Biochemist: Which surface does this 74-residue minibinder cover on its target, an ArpU family transcriptional regulator?

Target: MVKTASKVNDFLHNDLKEYLANAGMHKADLSSPQLTPDAVSHSNSNSAEDNIMKIFDYENKCWAVGCAINNCNKINRQILKSSVIKDISDAEQIMNIGYSDRTFYRKKQEALCEFANRIQYWAFKFNTNIEELRVYQSEENCV

Starting binder: DDDDERRRRRRREAKELVKRMKKNGKIKAPGQAEFLLSMLDDDYLDDDDLDDDELDFLEDWLDYMEKAQFGDEQ

Folding the sequences together gives this model.
Amino acid sequence: MVKTASKVNDFLHNDLKEYLANAGMHKADLSSPQLTPDAVSHSNSNSAEDNIMKIFDYENKCWAVGCAINNCNKINRQILKSSVIKDISDAEQIMNIGYSDRTFYRKKQEALCEFANRIQYWAFKFNTNIEELRVYQSEENCV
Amino acid sequence: DDDDERRRRRRREAKELVKRMKKNGKIKAPGQAEFLLSMLDDDYLDDDDLDDDELDFLEDWLDYMEKAQFGDEQ
Repeated sequence: MVKTASKVNDFLHNDLKEYLANAGMHKADLSSPQLTPDAVSHSNSNSAEDNIMKIFDYENKCWAVGCAINNCNKINRQILKSSVIKDISDAEQIMNIGYSDRTFYRKKQEALCEFANRIQYWAFKFNTNIEELRVYQSEENCV
Repeated sequence: DDDDERRRRRRREAKELVKRMKKNGKIKAPGQAEFLLSMLDDDYLDDDDLDDDELDFLEDWLDYMEKAQFGDEQ
């Protein structure tokens, strides 16, 4: 549980931001040398088309994440929304809700684990891939 | 029923948001706007429609995605 929750938290605050940035690229950005890394490579593929497909894949990942959060139960969805979208600190959430620190921390771990349980289904629905966030057997079980 | 009318209005608003995001280039992947619109289709017979909290989240998520390029919080 603790290791799964930590991995999900890192994913939601780091990998998701990468997905959002890449999904937000415009077609004008596709002519940038940064977006055509194989300009000197002997390749048969069109680099602009490859970059467009990568942008689409990042957009699908963003939707998979959003739907996975929305698919969580109401309490867990609210905690994830507050932490990820609103960027509200744990301390501020504790004050707003009136939980003890221990209760909030436990509920936040439950929310992060529920996300890990739901994300693979939504990655499938949006025809994309997201790394497995549940930490199994070798370290800690996710409930 | 007032609850039925409110649900239909919220669904129409969500559809308009999806259409606006497609027009503004925020939904670019082929078929994604159409998939999202089909999820919101009024012809669904089932009451598994998004409730008010889920629609609020969808609106917040769409706004969050739009702001990603201006993420001055990073």

Structural biologist: A mostly helical face around target Trp63. The binder's third helix lies along it, while a loop and the second helix meet target Phe56, Glu59 and Phe126. All structures and binding effects here are computed from predictions of the interface, not measured.

Biochemist: The first trial edits the binder with Ile27Phe and Ala29Ser. Is predicted binding stronger or weaker?

Structural biologist: Far weaker. Originally, these loop residues rest against the target, Ile27 on Trp63 and Ala29 on Phe56. The variant cannot be placed reliably, so contacts don't explain the loss. The start remains the incumbent, our best design so far.

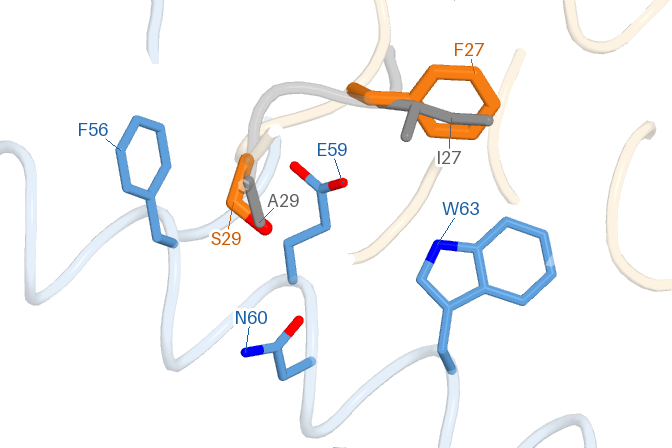
Ile27Phe and Ala29Ser overlaid on the earlier pose, with old side chains gray, new ones orange, and target Phe56, Glu59, Asn60 and Trp63 blue. Throughout, dashed lines are the polar contacts of just the one model drawn; only those that persist from model to model count as bonds in the text.

Biochemist: Do Lys28Glu and Asp53Glu cost any predicted binding?

Structural biologist: Yes, a great deal. Binder Lys28 forms a salt bridge with target Glu59, as third-helix Asp53 does with target Lys74. Reversing the lysine's charge could cause repulsion, but the new pose is uncertain and either edit might contribute.

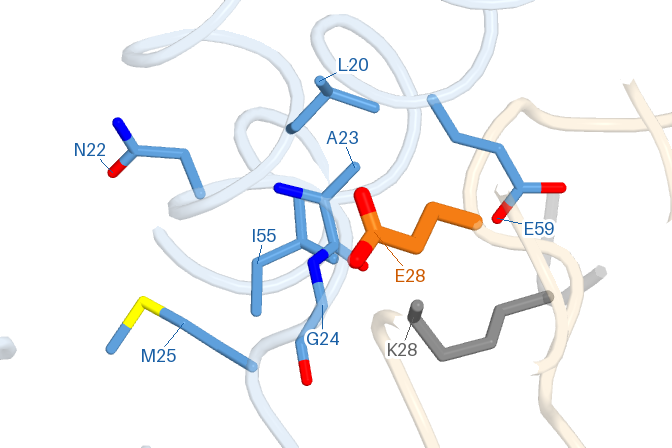
Lys28Glu overlaid on the earlier pose, near target Ala23 and Glu59.

Biochemist: Do Ile27Met and Leu58Arg improve modelled recognition?

Structural biologist: No, it worsens. Binder Ile27 leans on target Trp63, which third-helix Leu58 only grazes. Arginine may be unwelcome in that nonpolar neighborhood, though I have no dependable pose and cannot separate the edits.

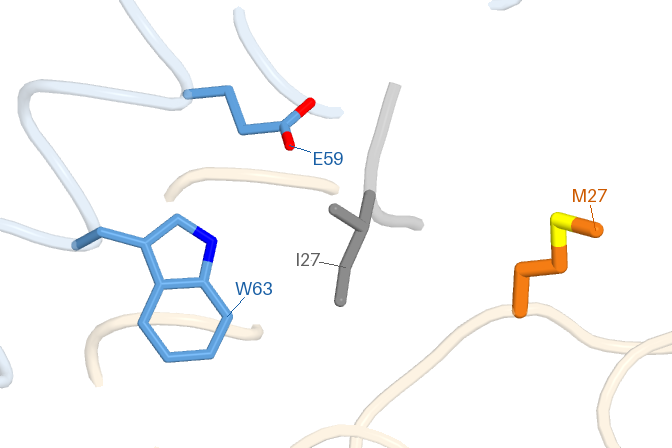
Ile27Met overlaid on the earlier pose, beside target Glu59 and Trp63.

Biochemist: Suppose I claim Lys28Leu is a better predicted binder. Do you agree?

Structural biologist: I disagree; it comes out far worse, with no trustworthy pose. Leucine can reproduce neither the lysine's salt bridge nor its hydrogen bond to the backbone of target Ala23, suggesting that hydrophobic bulk is insufficient here.

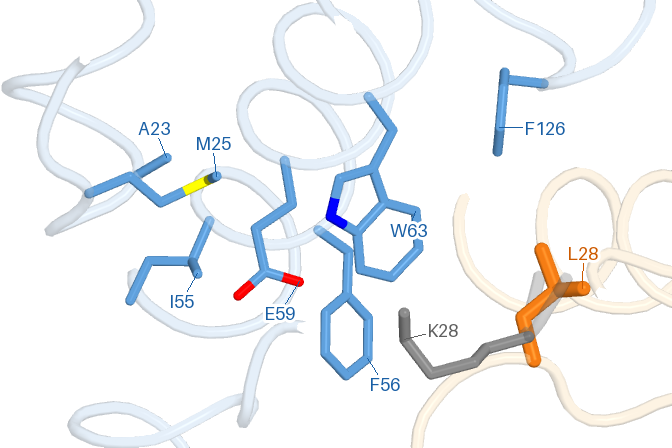
Lys28Leu with target Ala23, Phe56 and Glu59.

Biochemist: What's your verdict on Met65Trp with Gln69Ile: help, hindrance or neither?

Structural biologist: A large predicted hindrance. On the third helix, Met65 fits against target Cys62 and Trp63, and Gln69 against target Gly24. Tryptophan might overcrowd its site, but the edits come together and their placement is unresolved.

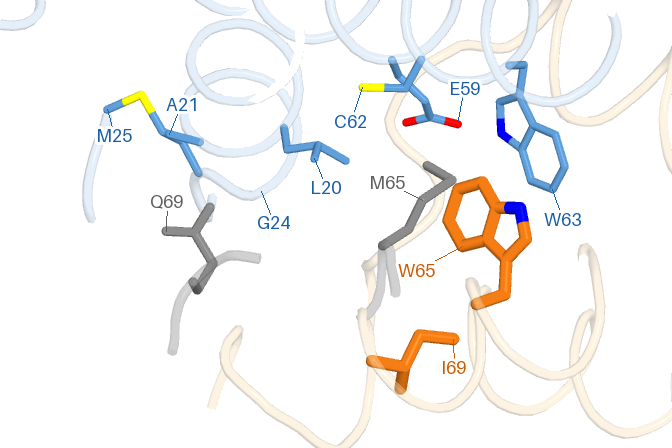
Met65Trp and Gln69Ile overlaid on the earlier pose, near target Gly24, Cys62 and Trp63.

Biochemist: True or false: Gln32Val is predicted to bind less tightly than the incumbent.

Structural biologist: False; it is modelled to bind far more tightly and becomes the incumbent. This second-helix position gives up a hydrogen bond to target Asn60, keeps touching target Phe126 and adds Trp63. A compact hydrophobic side chain apparently suits those aromatic neighbors better than a flexible amide.

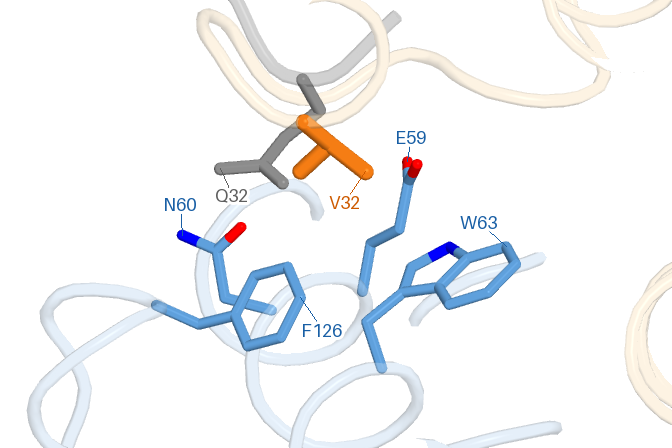
Gln32Val among target Asn60, Trp63 and Phe126.

Biochemist: Do Gly31Ile and Glu54Gln make a stronger or a weaker predicted binder?

Structural biologist: A stronger one, and both carry forward. In the second helix, Ile31 reaches target Phe126, where glycine had no lasting contact. In the third, Gln54 stays against target Asn70 and adds a hydrogen bond to its backbone. Nearby packing rearranges too, with binder Phe35 gaining target Cys67 and binder Ile27 leaving target Trp63. Either edit could account for the gain.

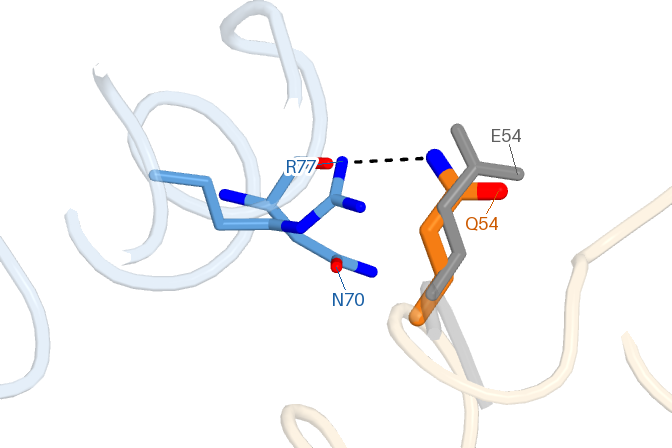
Glu54Gln beside target Asn70 and Arg77.

Biochemist: Is there a computed cost to Ile27Leu with Lys28Val?

Structural biologist: Yes, predicted binding falls. Binder Leu27 finds target Lys27, Leu30, Ile52 and Phe56, where isoleucine only brushed Glu59. But Val28 loses the lysine's hydrogen bonds to target Ala23 and Glu59, and the added packing seemingly cannot compensate.

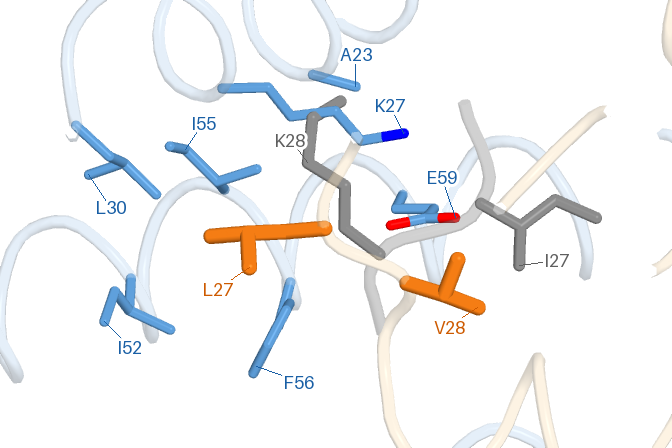
Ile27Leu and Lys28Val with target Ala23, Leu30, Ile52, Phe56 and Glu59.

Biochemist: Does Ala29Ser alone improve recognition in the prediction?

Structural biologist: No, it is about unchanged, so the incumbent stays. Serine keeps alanine's contacts with target Phe56 and Glu59 and adds a hydrogen bond to Asn60. That bond may merely repay the cost of taking a hydroxyl out of water.

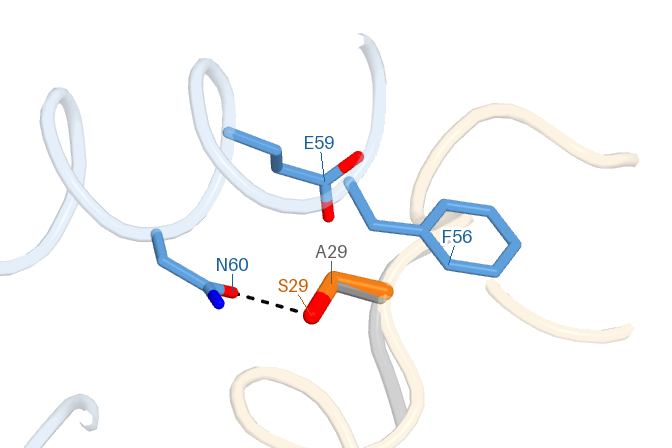
Ala29Ser beside target Phe56, Glu59 and Asn60.

Biochemist: Agree or disagree: Lys28Val with Ala29Ser is expected to bind better.

Structural biologist: Disagree; it is expected to bind worse. Ser29 again bonds to target Asn60, but Val28 only skims the surface, losing the bonds to target Ala23 and Glu59. Since serine alone is neutral, replacing the lysine is the likely cause.

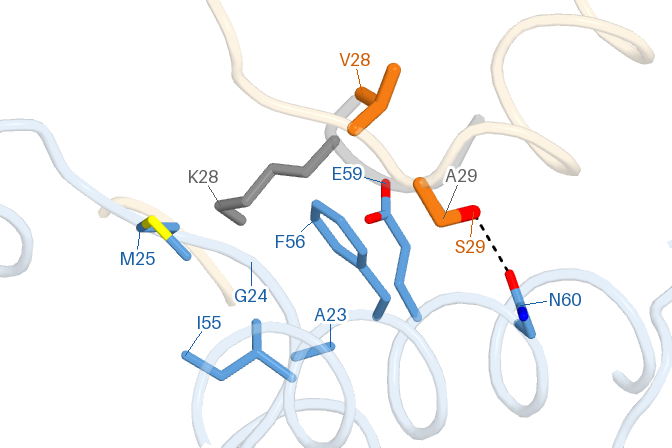
Lys28Val and Ala29Ser with target Ala23, Phe56, Glu59 and Asn60.

Biochemist: Would you call Lys28Glu plus Leu36Val a help or a hindrance?

Structural biologist: A severe hindrance to predicted binding, leaving no credible pose. Glutamate would bring negative charge toward target Glu59, while shortening second-helix Leu36 could loosen its fit against target Trp63. Both are only inferences.

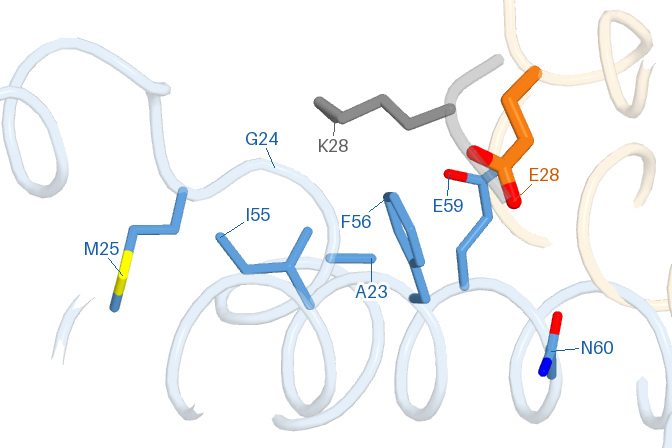
Lys28Glu overlaid on the earlier pose, near target Ala23, Phe56 and Glu59.

Biochemist: True or false: Leu36Tyr with Asp51Leu weakens modelled binding.

Structural biologist: True, by a wide margin. Tyr36 meets target Asn70 instead of Trp63, and loop residue 51, once just within reach of target Arg77, has no stable partner. The binder shifts, and its Lys28 loses both hydrogen bonds, although its Trp61 gains one to the backbone of target Cys62. Tyrosine may be too bulky, but its effect isn't isolated.

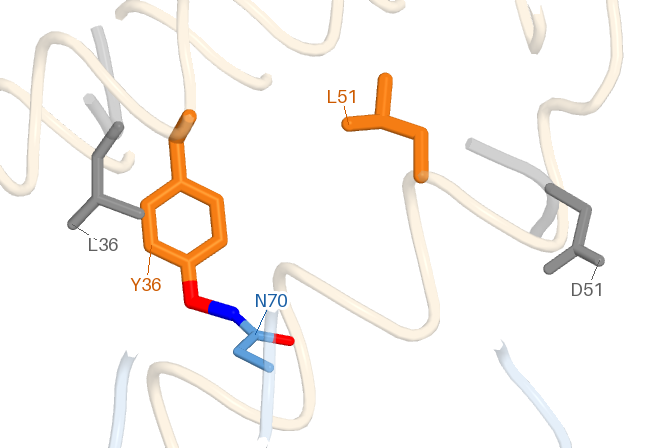
Leu36Tyr and Asp51Leu with target Asn70, the old binder overlaid on the new pose.

Biochemist: Which describes the prediction for Trp61Leu, stronger or weaker?

Structural biologist: Much weaker. This third-helix tryptophan spans target Leu16, Trp63, Val65, Gly66 and Ile85. The variant has no convincing placement; leucine is probably too small to cover that broad nonpolar patch.

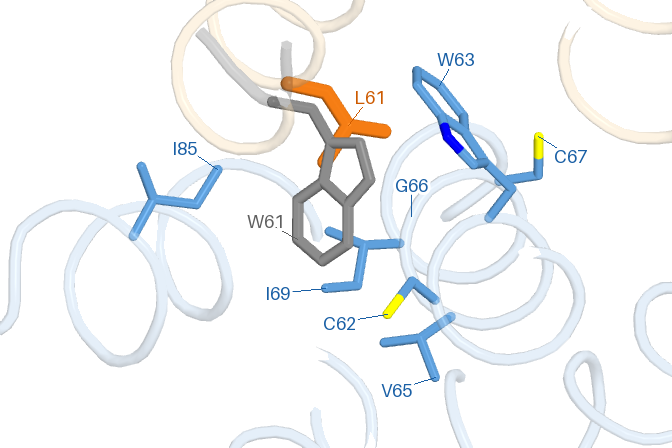
Trp61Leu overlaid on the earlier pose, near target Trp63, Val65, Gly66 and Ile85.

Biochemist: Do Ala29Ser and Tyr64Phe cost us anything?

Structural biologist: No, predicted binding holds, though neither edit is kept. Ser29 adds its bond to target Asn60, and third-helix Phe64 sits against target Leu20 and Ile85 as tyrosine does. The tyrosine's hydroxyl looks dispensable.

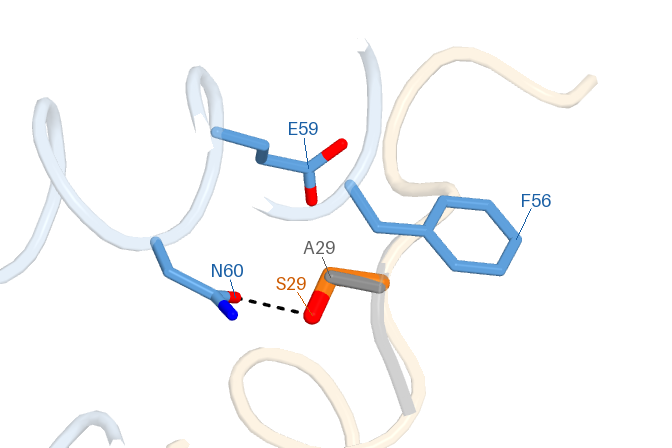
Ala29Ser near target Phe56, Glu59 and Asn60.

Biochemist: Does Tyr64Phe with Met65Ile bring better computed recognition?

Structural biologist: No, it is roughly level, and the incumbent stands. Phe64 preserves the ring's contacts, while Ile65 keeps target Leu20 but gives up Cys62 and Trp63. That position evidently tolerates a shorter hydrophobic side chain.

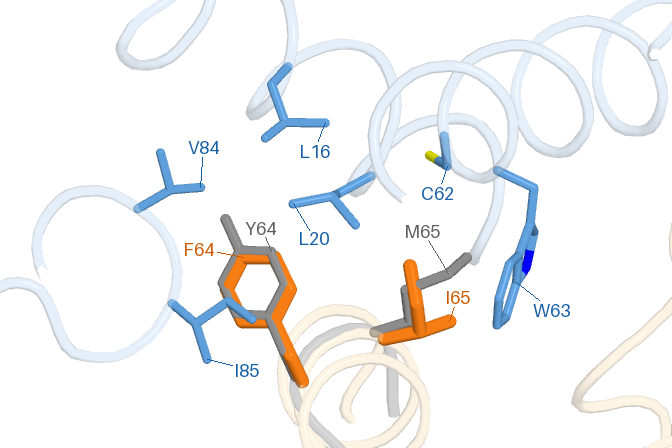
Tyr64Phe and Met65Ile with target Leu20, Cys62, Trp63 and Ile85.

Biochemist: Say I claim Trp61Gln improves predicted binding. Agreed?

Structural biologist: No; it fares far worse, and its pose is undetermined. Glutamine can donate a hydrogen bond, like tryptophan, but has no broad ring to lay over target Val65 and Gly66. Together with the leucine result, that points to size and shape.

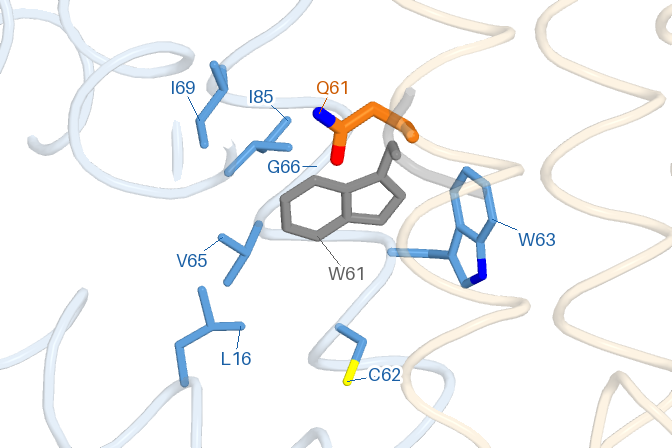
Trp61Gln overlaid on the earlier pose, near target Leu16, Val65, Gly66 and Ile85.

Biochemist: What's the verdict on Ala14Leu with Ala29Ser: help, hindrance or neither?

Structural biologist: A predicted help, and both are kept. Ser29 adds the same bond to target Asn60 that brings no gain alone, which implicates Leu14, by itself or with serine. Neither alanine nor leucine at that first-helix position steadily touches the target, so contacts don't explain it. Leucine might stabilize the binder's fold.

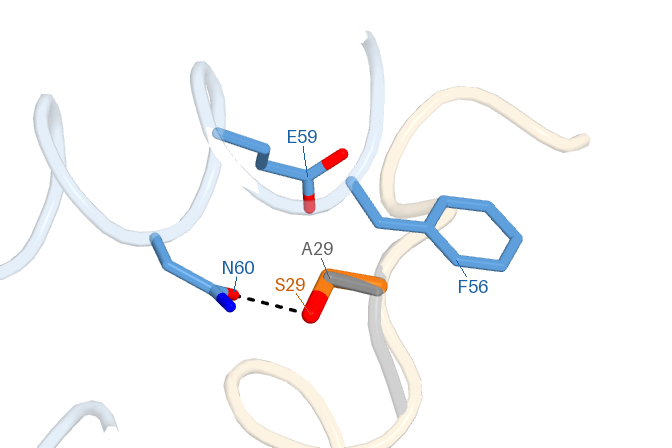
Ala29Ser with target Phe56, Glu59 and Asn60.

Biochemist: Which design is best overall?

Structural biologist: This one, carrying Ala14Leu, Ala29Ser, Gly31Ile, Gln32Val and Glu54Gln. It is predicted to bind far better than the start, with a confidently modelled interface.

Final binder: DDDDERRRRRRRELKELVKRMKKNGKIKSPIVAEFLLSMLDDDYLDDDDLDDDQLDFLEDWLDYMEKAQFGDEQ

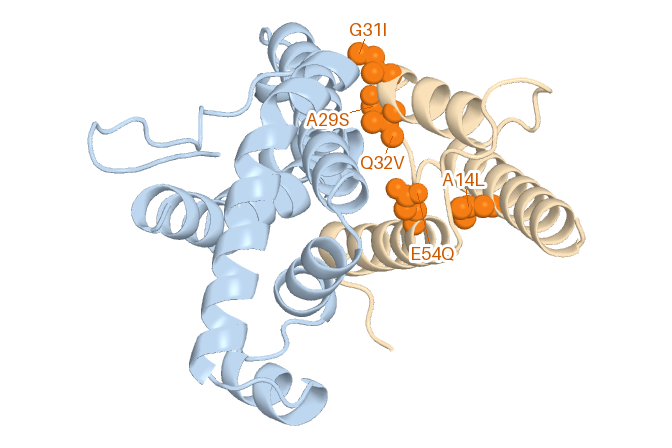
The final complex, with the target pale blue, the binder pale orange and side chains that differ from the start as orange spheres.

Biochemist: So what does this target want from a binder?

Structural biologist: The predictions favor well-fitted hydrophobic packing bordered by polar contacts. On the binder's third helix, that means tryptophan at 61, tyrosine or phenylalanine at 64, and methionine or isoleucine at 65. Binder Phe57 also packs extensively, though no trial changes it. Against target Trp63 and Phe126, they favor valine at 32 and retaining leucine at 36. In the loop they favor lysine at 28, with alanine or serine at 29. Binder Ile31 and Gln54 help as a pair, as do Leu14 and Ser29.

They argue against replacing binder Lys28 with an acidic or aliphatic residue, or shrinking Trp61. Less certainly, since those edits have companions, they also discourage large aromatics at 36 and 65.